Student: The target is shikimate kinase from a Bacteroidales bacterium: MHTTDRIFLVGFMGSGKTTAGRKLASRLGWSFIDLDELIERDNGMSVAKIFAERGEEWFRTVESNALREIGNNRNTVISTGGGTPCFFGNMEFMLKNGLTVYLKMTPEKLNRRLSRSTAGRPLLKNIGKKELPGYISALLNERELWYSRAEITIEIERGNISALLSLIKNRLG

The starting nanobody, numbered sequentially along its chain, is: QVQLVETGGGLVQPGGSLRLSCTASGFTIRFSTLTWYRQAPGKQRELVAVITSIRGITNYTDSVRGRFTISRDNTKNMVYLQMNSLKPEDTAVYYCNVEYLDSWGQGTQVTVSS

In silico complex, binder last:
Amino acid sequence: MHTTDRIFLVGFMGSGKTTAGRKLASRLGWSFIDLDELIERDNGMSVAKIFAERGEEWFRTVESNALREIGNNRNTVISTGGGTPCFFGNMEFMLKNGLTVYLKMTPEKLNRRLSRSTAGRPLLKNIGKKELPGYISALLNERELWYSRAEITIEIERGNISALLSLIKNRLG
Amino acid sequence: QVQLVETGGGLVQPGGSLRLSCTASGFTIRFSTLTWYRQAPGKQRELVAVITSIRGITNYTDSVRGRFTISRDNTKNMVYLQMNSLKPEDTAVYYCNVEYLDSWGQGTQVTVSS
């Protein structure tokens, strides 16, 4: 049994983890799982609704359990939620059970992407253009402690995963 | 059910201080990024301050930076907004919230008048 048949993508909301992850899985001939989508499917409601009805602690518990269930899958790329690494030893689990990749994006680029993507995001609905950079800065500063532990850190331009694929193939041998 | 209840508002003269409190029920705040918003008459609700869940990193809108301080007490399940050097333009209803909650409490009125 080798330890490199799972790839975990971590990074801030809006960093393109799902798009990049789907492309990467296709290029590797692997399965793709979006952790938030799995949780939504298993619970019959959106992450936002789970959070509003059950609270963040309940969501983080379900998230942690779901992560550990899919940690047994083989040849799978997993896109995790923006907060996933920060709770319940999840980053440690991912480091022990697969190859971890941080899709890093500058605060400026995140601000532009999150400003444009307002539909269905309570955060963006209630935060003005003037206040959004400070909000992103505070939350990203906190989460960077976990994201930076990833074995690969990369910035991806316009969904081009060629450099990431090369780095991963070097690690796979 | 997740609820947040704001208290501590009142009438104060310019230059004065108030401390707002927000009590959480139905969840523990230790996992949550917490926010304060305010809404002046005839204006849209605006974010005033944020405090993150793990390291307690804070940020503020420019008009209150250096005057307002957000803090949290996870053992009491409360978040606070200390407001110093209050100005008439700080007059508003103040609300606390968590990231994904799509409803609002009644808020607490702060009135700064000469």

Tutor: All structures and binding effects here come from computation, not measurement.

Student: Binder Phe27, in CDR1, only grazes target Gly55. Does the p.Phe27Tyr design hold the target more tightly?

Tutor: Seemingly not; its predicted grip loosens greatly. No reliable pose emerges, so contacts cannot explain the added hydroxyl's cost.

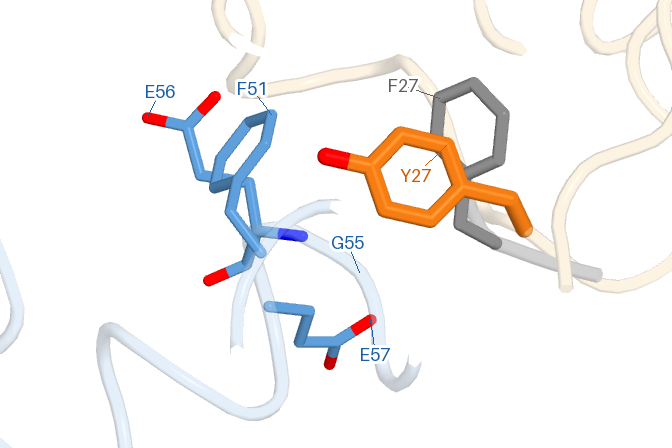
The p.Phe27Tyr swap overlaid on the earlier pose, with the old side chain gray, the new orange, and target Phe51, Gly55, Glu56 and Glu57 blue. Throughout, dashed lines are the polar contacts of just the one model drawn; the discussion ignores those that don't recur across predictions.

Student: Binder Glu99, in CDR3, brushes target Met13, Leu123, Tyr135 and Leu139. Is p.Glu99Leu neutral for binding?

Tutor: No, it's predicted to be beneficial, making this the current lead. Leucine packs against target Leu123, Ile127 and Tyr135, and its backbone hydrogen-bonds to Asn126. This greasy patch probably prefers a hydrocarbon to a charge that needs water.

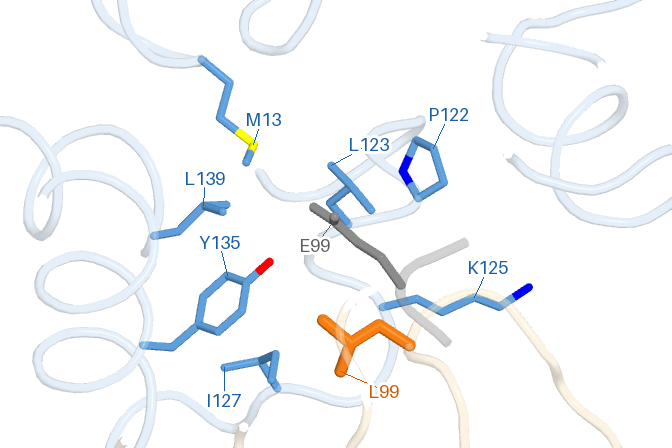
The p.Glu99Leu swap beside target Leu123, Ile127 and Tyr135.

Student: Binder Phe31 contacts target Glu56, Glu57, Arg60, Phe87 and Phe88. Binder Thr52, in CDR2, meets a target helix at Ala138, Leu139 and Glu142, hydrogen-bonding to the last. Do p.Phe31Tyr and p.Thr52Val leave binding unchanged?

Tutor: No, modelled binding drops sharply. Tyrosine loses target Glu56 and Arg60, while valine loses Ala138 and the Glu142 bond. Removing threonine's hydroxyl may matter, but either swap could be responsible.

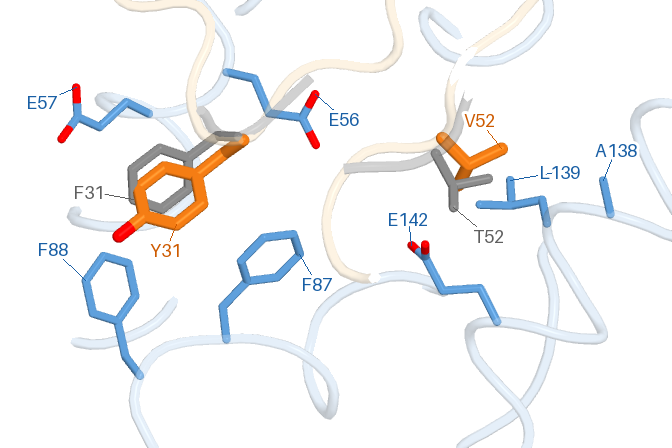
The p.Phe31Tyr and p.Thr52Val swaps with target Glu57, Phe87 and Glu142.

Student: Binder Ser32 hydrogen-bonds to target Glu56, Thr52 to Glu142, and binder Ile54 touches target Cys86, Phe87, Glu142 and Trp146. What happens with p.Ser32Arg, p.Thr52Arg and p.Ile54Phe?

Tutor: Predicted binding gets much weaker. There is no dependable pose; the larger side chains may overcrowd the interface.

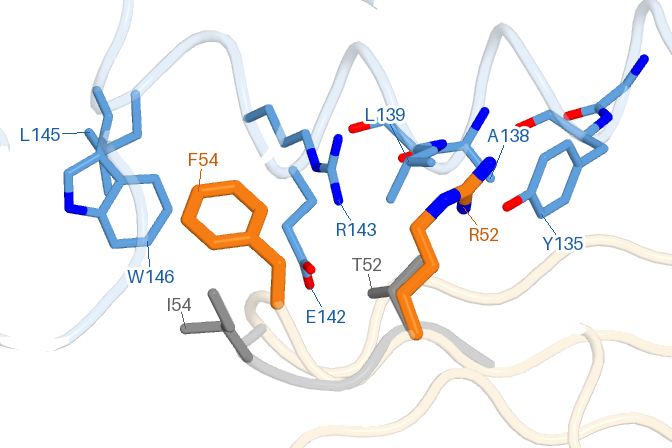
The p.Thr52Arg and p.Ile54Phe swaps overlaid on the earlier pose near target Glu142 and Trp146.

Student: Binder Arg55 rests against target Glu142 and bonds to it through its backbone. Does p.Arg55Gln tighten the hold?

Tutor: Seemingly not; the computed grip loosens. Glutamine keeps that hydrogen bond but packs against target Leu145 instead. Losing a positive charge near glutamate may hurt in this setting.

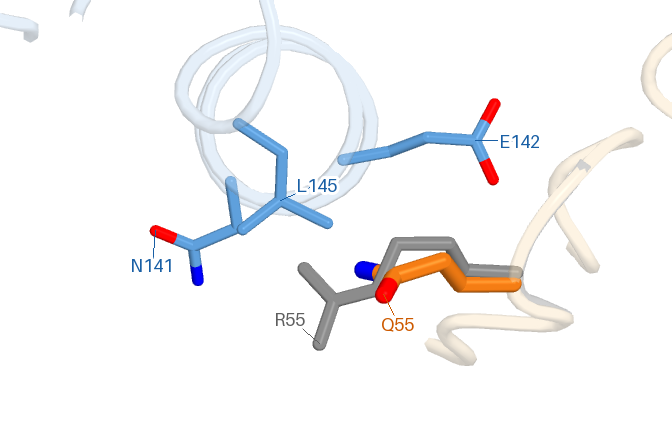
The p.Arg55Gln swap beside target Asn141, Glu142 and Leu145.

Student: Binder Ile54 and Arg55 both touch target Glu142, with the isoleucine also reaching Cys86, Phe87 and Trp146. Are p.Ile54Tyr and p.Arg55Tyr neutral together?

Tutor: No, they're predicted to be strongly detrimental. Both rings meet target Glu142 and Trp146, but binder position 54 loses target Cys86 and Phe87. Two bulky aromatics may fit this loop poorly.

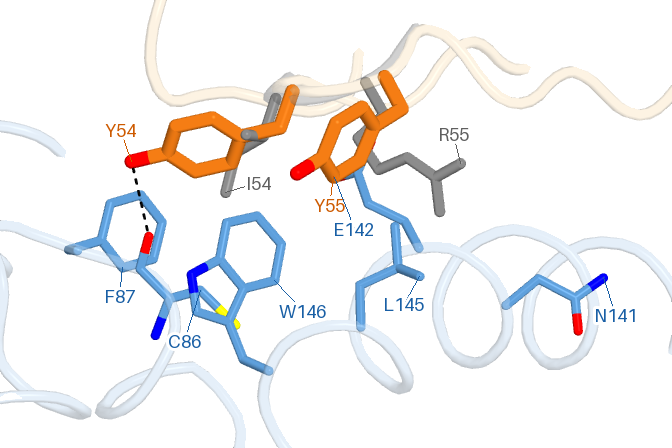
The p.Ile54Tyr and p.Arg55Tyr swaps with target Phe87, Glu142 and Trp146.

Student: Binder Thr52 hydrogen-bonds to target Glu142, and binder Asp102 forms a salt bridge with target Lys125. Do p.Thr52His and p.Asp102Glu leave binding unchanged?

Tutor: No, expected binding falls steeply, with no trustworthy pose. Histidine may be too large against the helix, though the longer acid could also contribute.

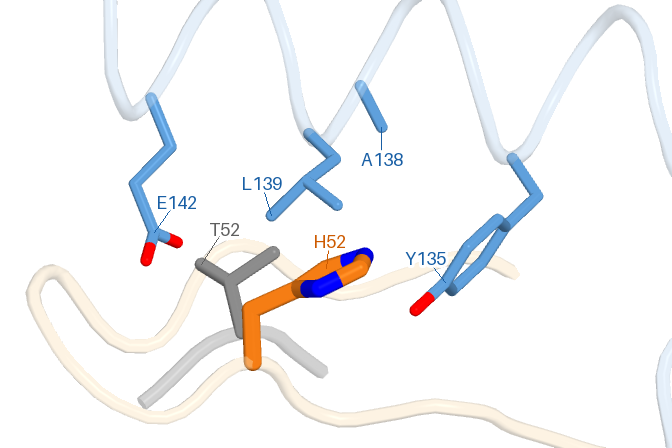
The p.Thr52His swap near target Ala138, Leu139 and Glu142.

Student: Binder Phe31 lies against the target's Phe87 patch, Leu99 against its Leu123, Ile127 and Tyr135, and Tyr100 against its Phe51, Gly55, Glu56 and Pro122. What happens with p.Phe31Leu, p.Leu99Phe and p.Tyr100Phe?

Tutor: Nothing really; predicted binding is roughly unchanged, and the current lead stays. Leu31 keeps most contacts, Phe99 shifts toward target Phe51 and Pro122, and Phe100 loses a hydrogen bond to target Glu56's backbone. Binder Arg30 gains a salt bridge with target Glu57, so gains may offset losses.

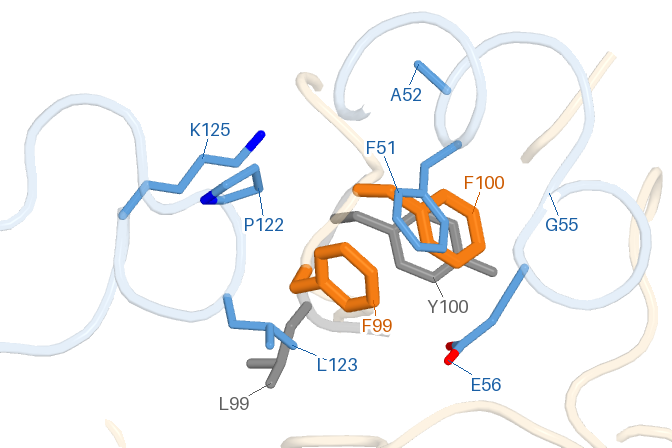
The p.Leu99Phe and p.Tyr100Phe swaps with target Phe51, Glu56 and Pro122.

Student: Binder Ile57 touches target Ala138, Asn141 and Glu142, while Leu99 and Tyr100 sit as before. Do p.Ile57Leu, p.Leu99Phe and p.Tyr100Ser give a tighter hold?

Tutor: Seemingly not; the modelled grip is far looser and the pose uncertain. Since Phe99 is tolerated in the previous design, suspicion falls on losing the ring at 100 or reshaping position 57.

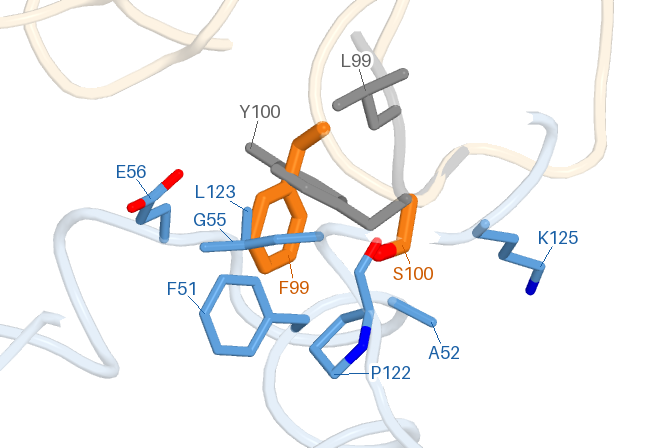
The p.Leu99Phe and p.Tyr100Ser swaps overlaid on the earlier pose near target Phe51 and Pro122.

Student: Binder Thr33 skims target Tyr135 and Leu139, Ser53 skims target Phe87 and Glu142, and Arg55 leans on that glutamate. Is combining p.Thr33Val, p.Ser53Pro and p.Arg55Gln neutral?

Tutor: No, it's computed to be beneficial, and all three join the current lead. Valine packs against target Tyr135, proline against Glu142, and glutamine against Glu142 and Leu145. Because glutamine alone hurts, the gain probably depends on valine's nonpolar contact, proline stiffening the loop, or both.

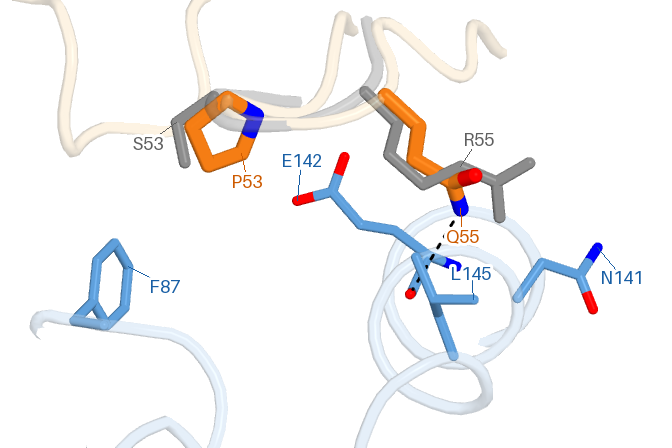
The p.Arg55Gln and p.Ser53Pro swaps with target Phe87, Glu142 and Leu145.

Student: Binder Ile54 now contacts target Phe87, Glu142 and Trp146, while binder Thr58 hardly reaches target Ala138. Do p.Ile54Asn and p.Thr58Asn leave binding unchanged?

Tutor: Yes, about unchanged in the prediction, so neither is kept. Asn54 trades target Phe87 for another hydrogen bond to Glu142, perhaps an even exchange. Asn58 stays peripheral.

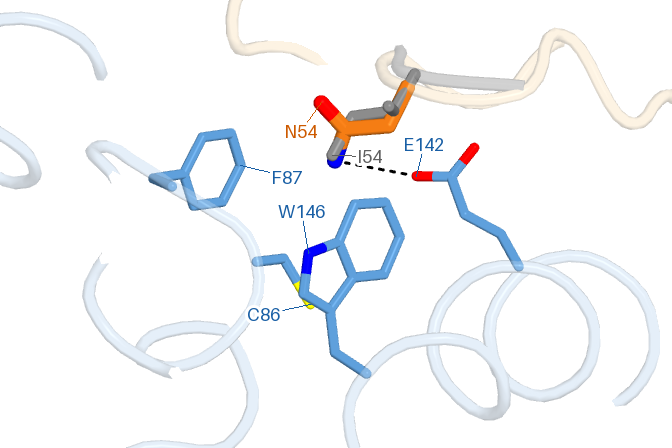
The p.Ile54Asn swap beside target Phe87, Glu142 and Trp146.

Student: Binder Thr52 still touches target Ala138 and Leu139 and bonds to Glu142. What happens if we go with p.Thr52Tyr?

Tutor: Computed binding gets much weaker. Tyrosine hydrogen-bonds to target Tyr135's backbone instead of Glu142, and binder Ser32, Tyr37 and Ile57 lose contacts. The ring probably pushes the partners out of alignment.

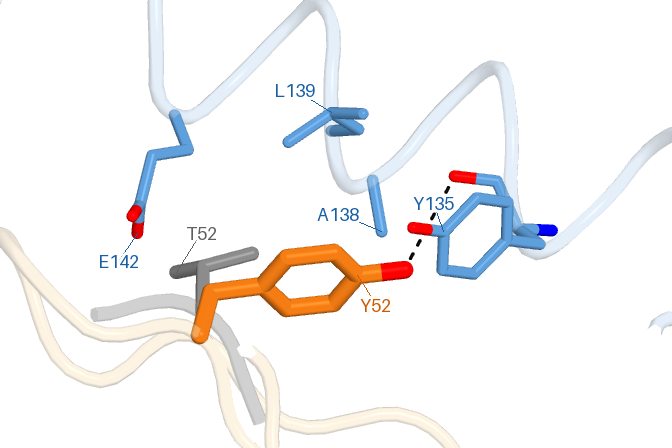
The p.Thr52Tyr swap with target Tyr135, Ala138, Leu139 and Glu142.

Student: Binder Leu34 has no consistent target contact, and binder Gly56 just brushes target Glu142. Do p.Leu34Met and p.Gly56Phe make it hold on more tightly?

Tutor: Seemingly yes, by prediction, and both enter the current lead. Methionine still lacks stable contact and phenylalanine only grazes target Glu142, so the contacts don't explain the gain.

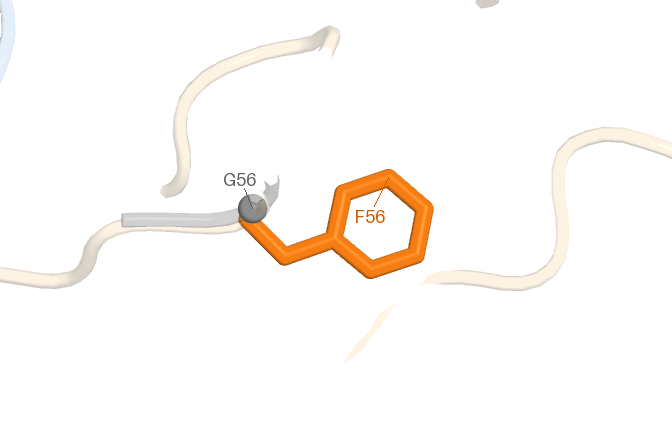
The p.Gly56Phe swap, with no target residue close enough to draw.

Student: Binder Thr28 touches target Glu57, and Phe31 spans target Glu56, Glu57, Arg60, Phe87 and Phe88. Are p.Thr28Glu and p.Phe31Trp neutral together?

Tutor: Yes, neutral as modelled, and neither carries forward. Tryptophan keeps the patch and hydrogen-bonds to target Glu57, but binder Glu28 scarcely meets that residue and Arg30 loses its salt bridge to it. Repulsion between the acids may cancel a gain.

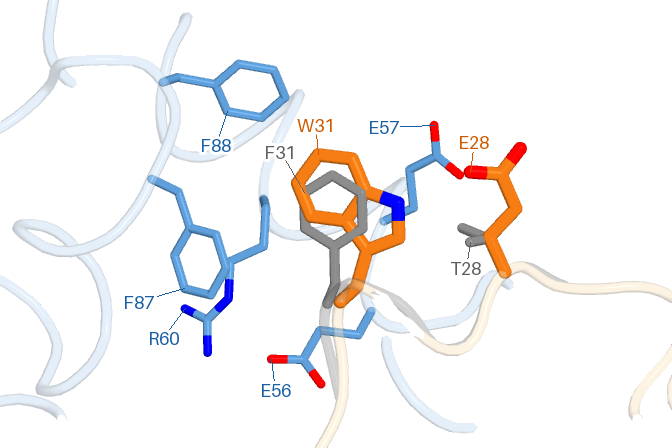
The p.Phe31Trp and p.Thr28Glu swaps with target Glu57, Arg60 and Phe87.

Student: Binder Pro53 makes only glancing contact with target Glu142 in the current lead. Does p.Pro53Leu leave binding unchanged?

Tutor: No, predicted binding goes far down. Leucine reaches target Phe87 and its backbone bonds to Glu142, yet binder Arg30, Val33 and Thr52 lose their respective contacts with target Glu57, Tyr135 and Leu139. Proline's value may lie in shaping the loop.

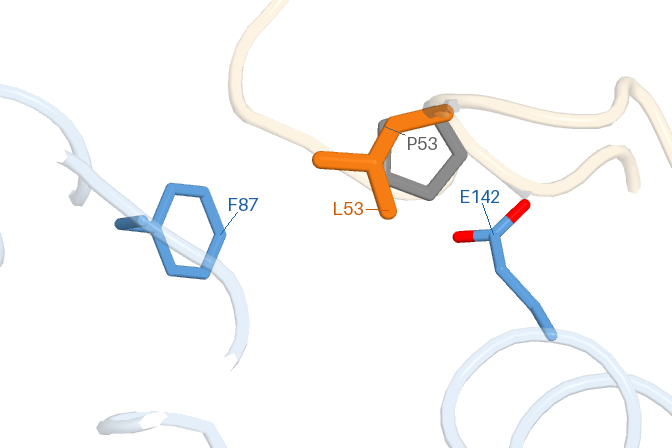
The p.Pro53Leu swap beside target Phe87 and Glu142.

Student: Binder Pro53 borders target Glu142, Leu99 touches target Ile127 and Tyr135, and Tyr100 bonds to target Glu56's backbone. What happens with p.Pro53Asn, p.Leu99Asn and p.Tyr100Phe?

Tutor: Expected binding gets much weaker. Asn53 makes little contact, Asn99 adds hydrogen bonds to target Tyr135 and Leu123's backbone, and Phe100 loses its bond. New polar contacts apparently cannot repay the combined loss of rigidity, greasy surface and hydroxyl.

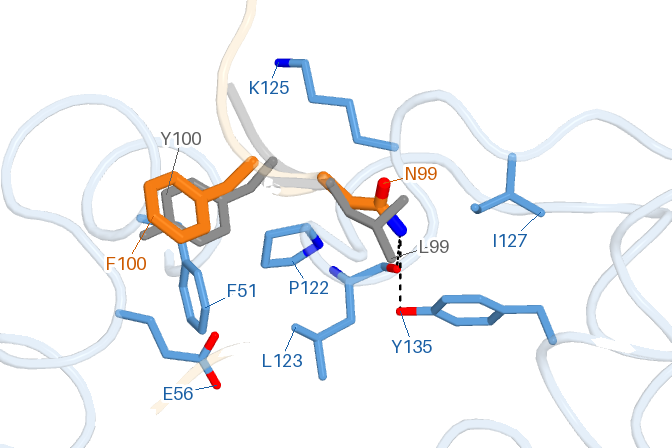
The p.Leu99Asn and p.Tyr100Phe swaps with target Glu56, Leu123 and Tyr135.

Student: Which design comes out best?

Tutor: The one carrying p.Thr33Val, p.Leu34Met, p.Ser53Pro, p.Arg55Gln, p.Gly56Phe and p.Glu99Leu. It has a confidently modelled interface and is predicted to bind far better than the start: QVQLVETGGGLVQPGGSLRLSCTASGFTIRFSVMTWYRQAPGKQRELVAVITPIQFITNYTDSVRGRFTISRDNTKNMVYLQMNSLKPEDTAVYYCNVLYLDSWGQGTQVTVSS

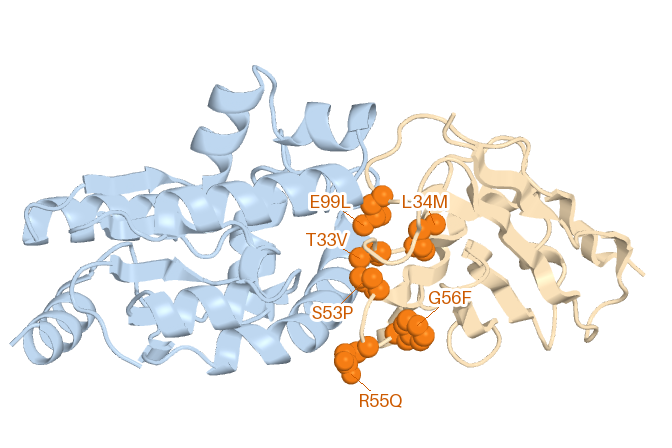
The whole final complex, with the target pale blue, the binder pale orange and changed side chains as orange spheres.

Student: So what does this target want from a binder?

Tutor: The predictions favor a hydrophobic residue at binder position 99, against target Ile127 and Tyr135, and a small, hydrogen-bonding threonine at 52, facing target Glu142. They favor keeping a sizeable nonpolar side chain at 31, by target Phe87 and Phe88, and probably an aromatic at 100, by target Phe51. Binder Arg30 and Asp102 supply salt bridges to target Glu57 and Lys125.

In the binder, Val33, Pro53 and Gln55 are favored as a group, and Met34 and Phe56 as a pair. The predictions argue against bulk at 52, leucine at 53, paired tyrosines at 54 and 55, and tyrosine at 27.